Substitutions in a minibinder against a Microbacteriaceae cupin

The target is a cupin from Microbacteriaceae: MIDHADDFDILATGIPALVSLAPTREGRVSVGRVFDGDRLRVRTLNIPAGVTLAEHVSGVPVLIHVASGRVTMDIGGHAHELGQGALVRAAGDVVHEVHAIEDAQLVLTFHPEE

The starting design is an 88-residue minibinder: LKKILKKIKKKVLKKMKKLKKLKSPDMILNAFQNLIKSEMFKEKVKYEKQTPEIKEFIKEVVSEFKKEFPEEFGDSDLENEVEDYLYI

All structures and outcomes here come from computation, not from laboratory measurement.

Trial 1 makes Glu48Asn in a binder loop, where the glutamate rests against target Val60. The predicted bottom line is that binding is about the same. Asn48 keeps the Val60 contact, which suggests that this contact needs no negative charge. The starting design remains the incumbent, the best design so far and the one on which the next trial builds.

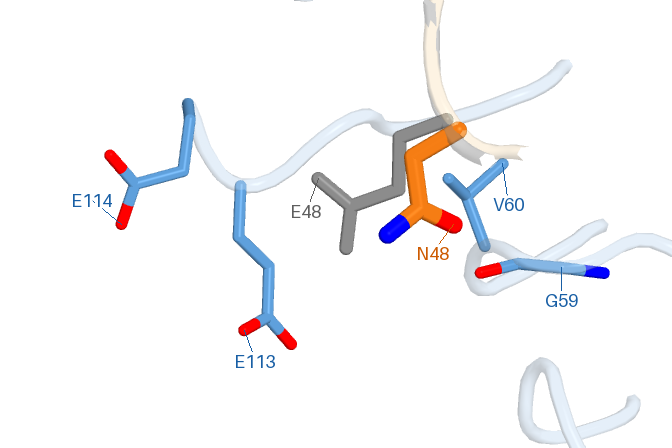
Glu48Asn near target Gly59, Val60, Glu113 and Glu114, with the old side chain in gray, the new one in orange and the target's residues in blue. These views use one predicted model apiece and draw its polar contacts as dashes; a bond that most other predictions lack is treated as absent in the text.

Trial 2 makes Gln33Leu in the binder's second helix, where the glutamine only grazes target Arg28 and Val29. Carrying it, the binder is predicted to bind much as the incumbent does. Leu33 has no lasting contact with the target, so there is probably little to gain or lose. The substitution is not kept.

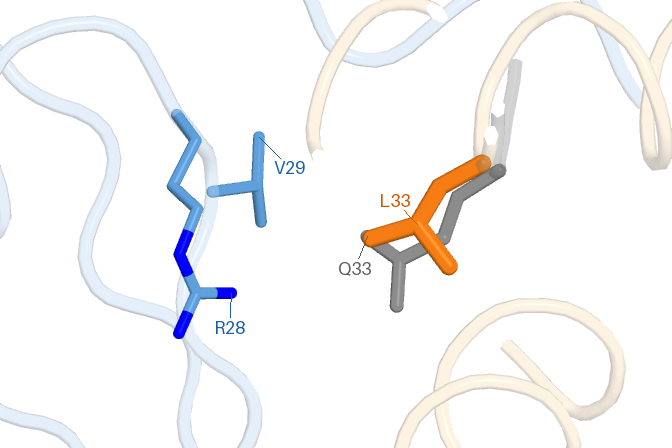
Gln33Leu beside target Arg28 and Val29.

Trial 3 makes Lys49Asn in a binder loop. The lysine lies against target Glu114 and hydrogen bonds to its backbone. Applied to this binder, the substitution is predicted to be neutral for binding. Asn49 makes no consistent target contact, so the link to Glu114 appears dispensable. The incumbent stays.

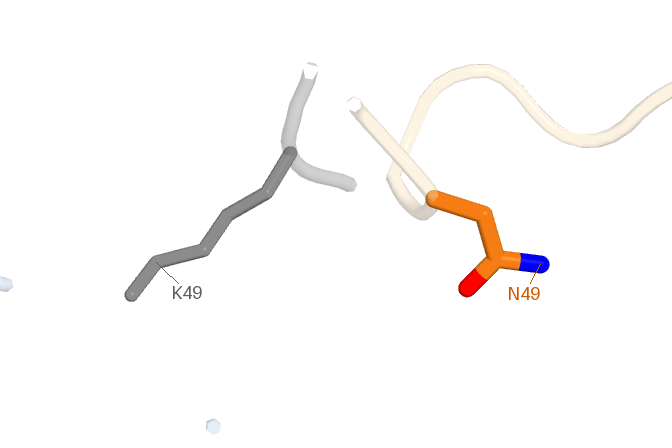
Lys49Asn, with the old binder laid onto the new pose and no target residue close enough to draw.

Trial 4 makes Glu48Asp, shortening the binder loop side chain that meets target Val60. Compared with the incumbent, the variant's predicted binding is judged equivalent. Asp48 only brushes target Gly59 and Val60, suggesting that close packing here adds little to the starting design. Glu48 is retained.

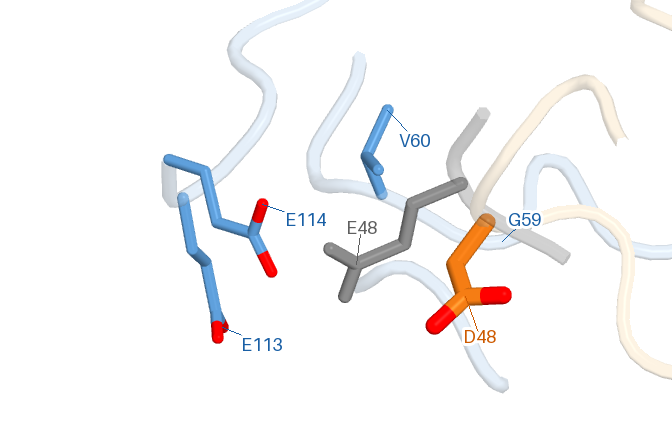
Glu48Asp near target Gly59, Val60, Glu113 and Glu114.

Trial 5 combines Asn30Ser and Ile88Glu. Binder Asn30, in the second helix, contacts target Gly27 and Arg28 and hydrogen bonds to the Gly27 backbone. Ile88, the binder's last residue, sits among target Val31, Arg43, Leu45, Leu53 and Phe110, with its backbone hydrogen bonded to His56. The bottom line is far poorer predicted binding, and the pair is dropped. The variant cannot be placed reliably on the target. Burying a charge in a mostly hydrophobic pocket is a likely cause, but neither substitution is tested alone.

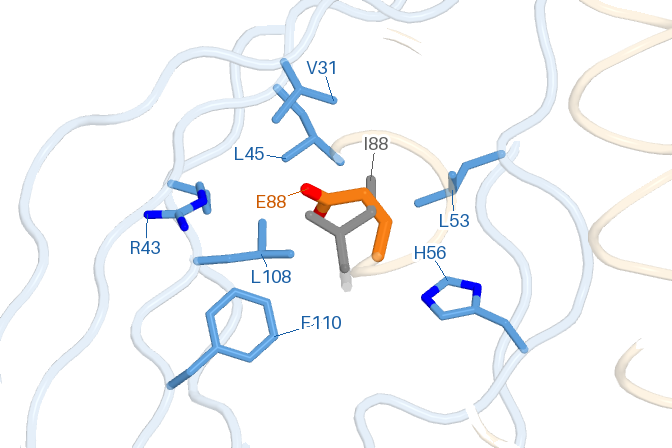
Ile88Glu among target Val31, Arg43, Leu45, Leu53 and Phe110.

Trial 6 combines Lys37Met and Ile88Val. Binder Lys37, in the second helix, touches target His56, while Ile88 occupies the hydrophobic pocket. Carrying both, the binder is greatly improved in predicted binding and becomes the incumbent. Met37 spreads across target Leu53, Ala54 and His56, and Val88 meets target Val31, Leu45, Leu53 and His56. Binder Phe41 and Glu48 gain contacts with target His56 and Gly59, respectively, while binder Asn30 loses its hydrogen bond to target Gly27. An uncharged methionine and a smaller terminal residue may let the binder seat better, though their contributions cannot be separated.

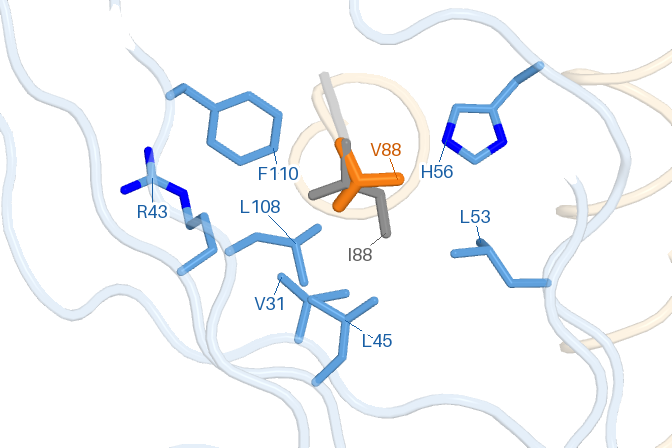
Ile88Val among target Val31, Leu45, Leu53, His56 and Phe110.

Trial 7 combines Phe41Asp and Tyr87Pro. Binder Phe41, in the second helix, covers target Glu55, His56 and Val95. Binder Tyr87, in the fourth, touches target Arg41 and hydrogen bonds to it through the backbone. The pair is predicted to be severely detrimental to binding and is discarded. No dependable bound arrangement emerges. Aspartate would replace nonpolar packing with a like charge near Glu55, and proline could distort the end of the helix; either might be responsible.

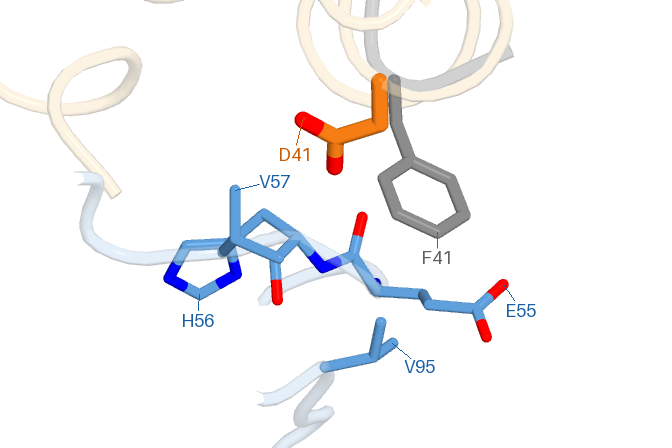
Phe41Asp near target Glu55, His56, Val57 and Val95, with the variant laid onto the earlier design's pose.

Trial 8 makes Glu48Gln in the binder loop, where the glutamate now touches target Gly59. Against the incumbent, the variant's computed binding is judged worse, so Glu48 stays. Gln48 reaches both target Gly59 and Val60, and binder Asp26 gains contact with target Arg25. These contacts do not explain the decline.

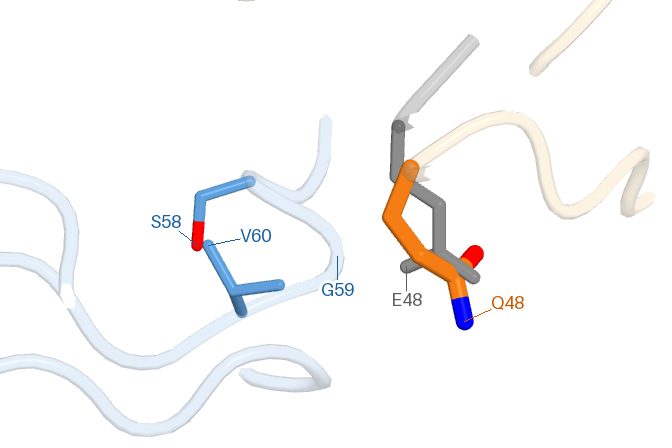
Glu48Gln beside target Ser58, Gly59 and Val60.

Trial 9 combines Glu48Arg, next to target Gly59, with Asp84Glu in the binder's fourth helix. Asp84 lies against target Val31 and forms a salt bridge with target Arg33. The predicted bottom line is poorer binding, and neither is kept. Glu84 forms salt bridges with target Arg33, Arg41 and Arg43, and Arg48 adds contact with target Val60, but binder Phe41 loses target His56. Extra salt bridges do not guarantee a better design, although the cost could come from either substitution.

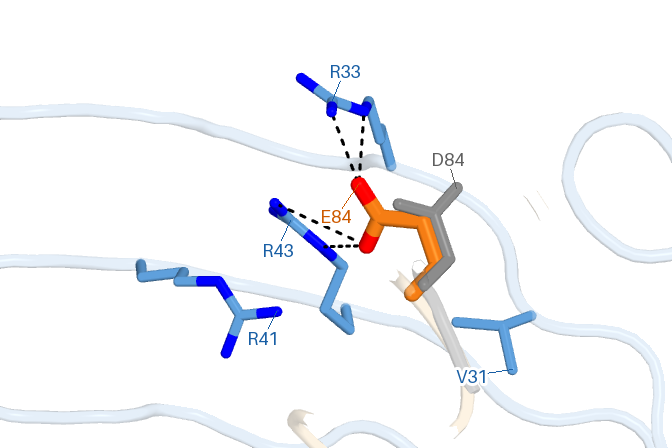
Asp84Glu with target Val31, Arg33, Arg41 and Arg43.

Trial 10 combines Asn34Ser with Glu48Lys, again beside target Gly59. Binder Asn34, in the second helix, hydrogen bonds to the backbone of target Thr52 and Ala54. Carrying the pair, the binder is essentially unchanged in predicted binding, and the incumbent stands. Ser34 merely skims those two residues, while Lys48 still meets Gly59. The hydrogen bonds seem expendable, unless the two substitutions offset each other.

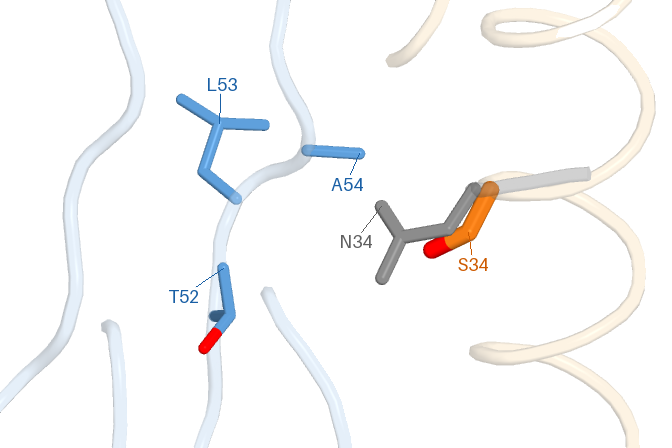
Asn34Ser beside target Thr52, Leu53 and Ala54.

Trial 11 combines Asp26Arg and Val88Ile. Binder Asp26, in the second helix, forms a salt bridge with target Arg28, and Val88 nestles among target Val31, Leu45, Leu53 and His56. Applied to this binder, the pair is predicted to harm binding greatly and is rejected. The complex is too uncertain for its contacts to be read. Isoleucine fits the pocket in the starting design, so repulsion between the new arginine and target Arg28 is the likelier cause, though this trial does not isolate it.

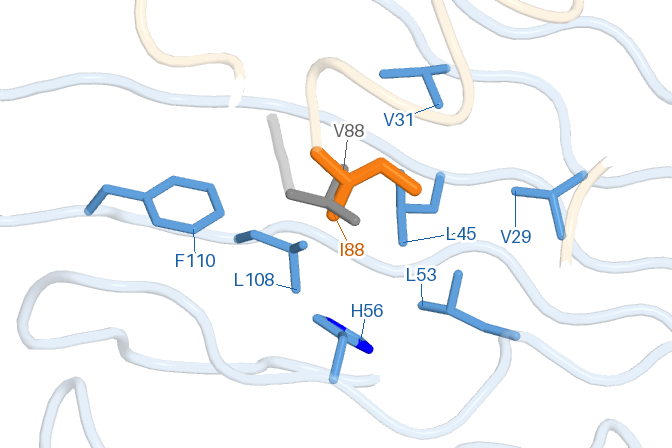
Val88Ile among target Val29, Val31, Leu45, Leu53 and His56.

Trial 12 combines Asp26Lys and Asn30His. Binder Asp26 pairs with target Arg28, while Asn30 touches target Gly27 and Arg28 and now hydrogen bonds to the backbone of target Val29. The variant's predicted binding is judged far worse than the incumbent's, and it is set aside. It finds no convincing position on the target. Lysine would face a like charge, and the bulkier histidine may not reproduce asparagine's hydrogen bond.

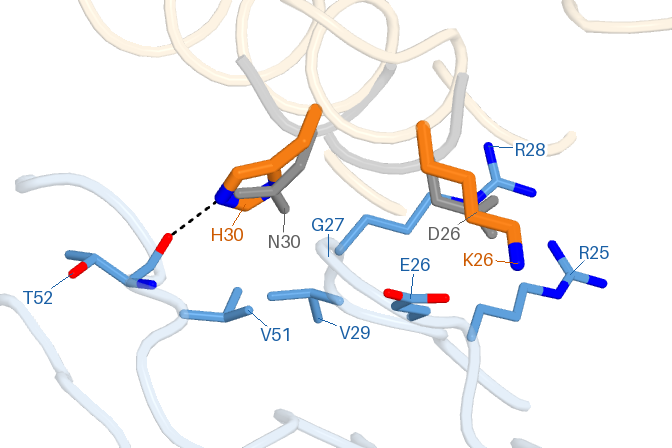
Asn30His and Asp26Lys near target Arg25, Gly27, Arg28, Val29 and Thr52.

Trial 13 makes Asp26Ser alone, putting a small neutral side chain in place of the acid that pairs with target Arg28. The bottom line is much poorer predicted binding, so Asp26 stays. Ser26 still touches Arg28 and hydrogen bonds to the backbone of target Glu26, but the salt bridge is gone. A neutral hydrogen bond apparently cannot replace it.

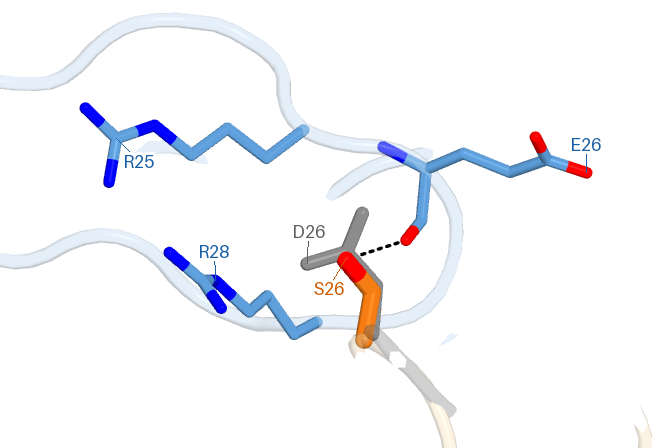
Asp26Ser with target Arg25, Glu26 and Arg28.

Trial 14 makes Asp26Tyr, exchanging the same partner of target Arg28 for an aromatic ring. Carrying it, the binder is strongly impaired in predicted binding, and the incumbent holds. Tyr26 leans on target Arg25 and Arg28 without a salt bridge. Since small and large neutral residues both fare badly, the missing charge probably matters more than size.

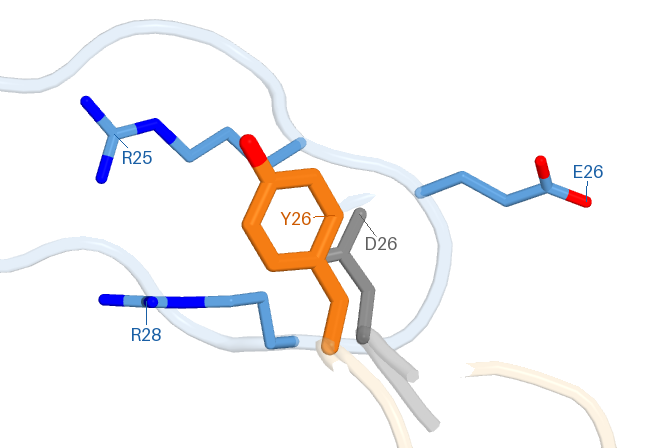
Asp26Tyr with target Arg25, Glu26 and Arg28.

Trial 15 combines Met27Val and Glu48Phe. Binder Met27, in the second helix, touches target Gly27, and Glu48 touches target Gly59. The pair is predicted to be detrimental to binding and is not carried forward. Val27 preserves the Gly27 contact and Phe48 extends to target Val60, while binder Phe41 loses target His56, as in trial 9. A bulky residue at position 48 may shift the neighboring helix, but both trials include a second substitution.

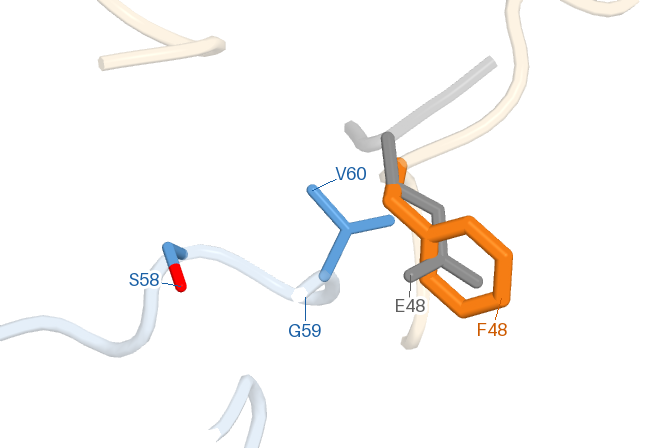
Glu48Phe beside target Ser58, Gly59 and Val60.

Trial 16 makes Asp26Arg by itself, reversing the charge that faces target Arg28. Compared with the incumbent, its computed binding is judged far worse, and it is dropped. No credible bound structure results, consistent with repulsion by the target's arginines. This substitution alone is enough to account for trial 11, leaving the effect of Val88Ile unknown.

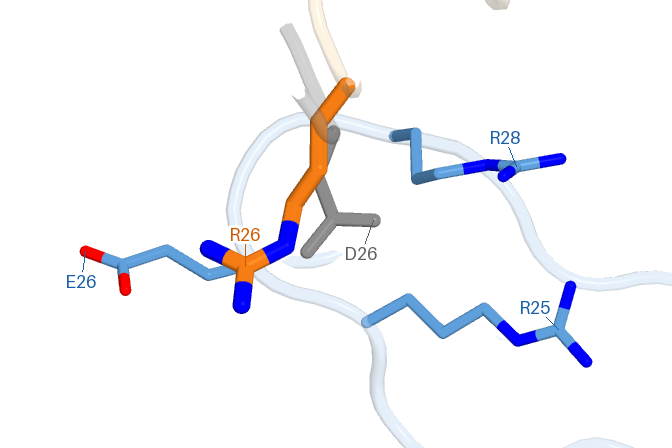
Asp26Arg with target Arg25, Glu26 and Arg28.

Trial 17 makes Phe41Leu in the binder's second helix, where the ring lies over target Glu55, His56 and Val95. The predicted bottom line is improved binding, and the variant becomes the incumbent. Leu41 touches the same residues, and binder Asn30 gains a hydrogen bond to the backbone of target Thr52. Leucine keeps the position hydrophobic, and its smaller size may let the helix settle more favorably.

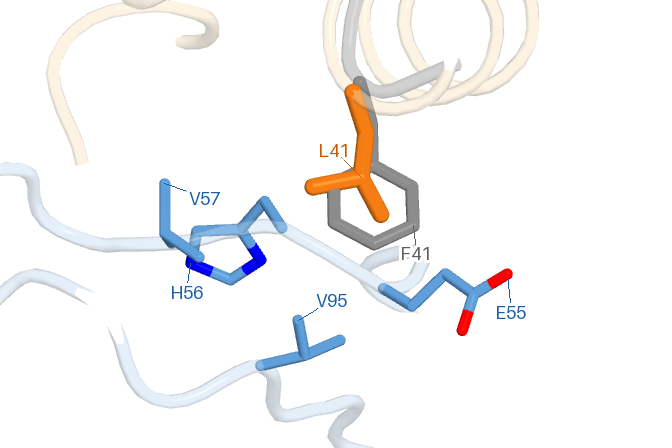
Phe41Leu near target Glu55, His56, Val57 and Val95.

Trial 18 makes Val88Tyr at the binder's C terminus, where the valine now contacts target Val31, Leu53 and His56. Applied to this binder, it is predicted to be highly detrimental to binding, so Val88 stays. Tyr88 reaches target Leu45, Leu53, His56, Leu108 and Phe110, hydrogen bonding to His56 and, through its backbone, to target Arg41. Elsewhere, binder Asp26 loses a salt bridge with target Arg25, and binder Lys46 loses its packing and hydrogen bond with target Val57. Accommodating the large ring probably displaces the rest of the binder.

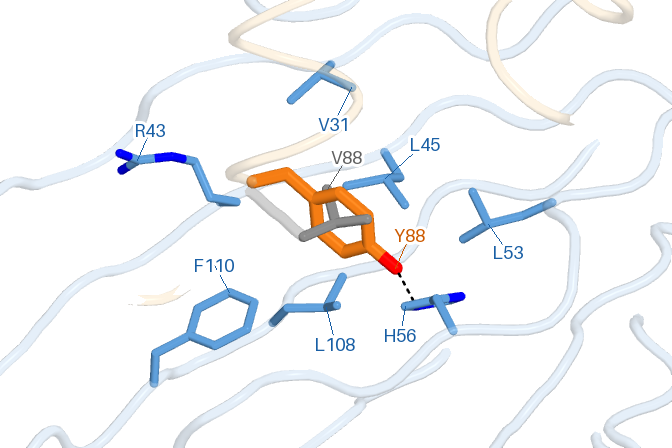
Val88Tyr among target Leu45, Leu53, His56, Leu108 and Phe110.

The best design overall comes from trial 17 and carries Lys37Met, Phe41Leu and Ile88Val. Its interface is modelled with confidence, and its predicted binding is far better than that of the starting design.

Its sequence is: LKKILKKIKKKVLKKMKKLKKLKSPDMILNAFQNLIMSEMLKEKVKYEKQTPEIKEFIKEVVSEFKKEFPEEFGDSDLENEVEDYLYV

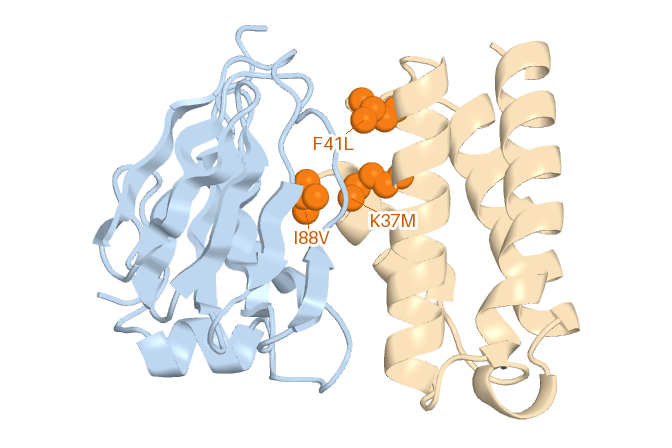
The whole final complex, with the target in pale blue, the binder in pale orange and the side chains that differ from the start as orange spheres.

The predictions favor a binder that pairs acids with the target's arginines and sets moderately sized hydrophobic side chains around target Leu53 and His56. The clearest preference is for binder Asp26, which forms salt bridges with target Arg25 and Arg28. Leucine is favored over phenylalanine at binder position 41, and Met37 and Val88 are favored as a pair. Binder Asn30 hydrogen bonds to the target backbone, Glu81 and Asp84 pair with target Arg28 and Arg33, and binder Tyr85 covers target Val29 and Leu53, though no trial isolates these roles.

The predictions disfavor a neutral or positive residue at binder position 26 and a large ring at 88. With less certainty, because they come in pairs, they also disfavor acids at 41 or 88 and proline at 87. Binder positions 33 and 49 tolerate the substitutions tried, while nothing tried at 48 improves on glutamate. Added contacts at one position are best weighed against what the rest of the interface loses.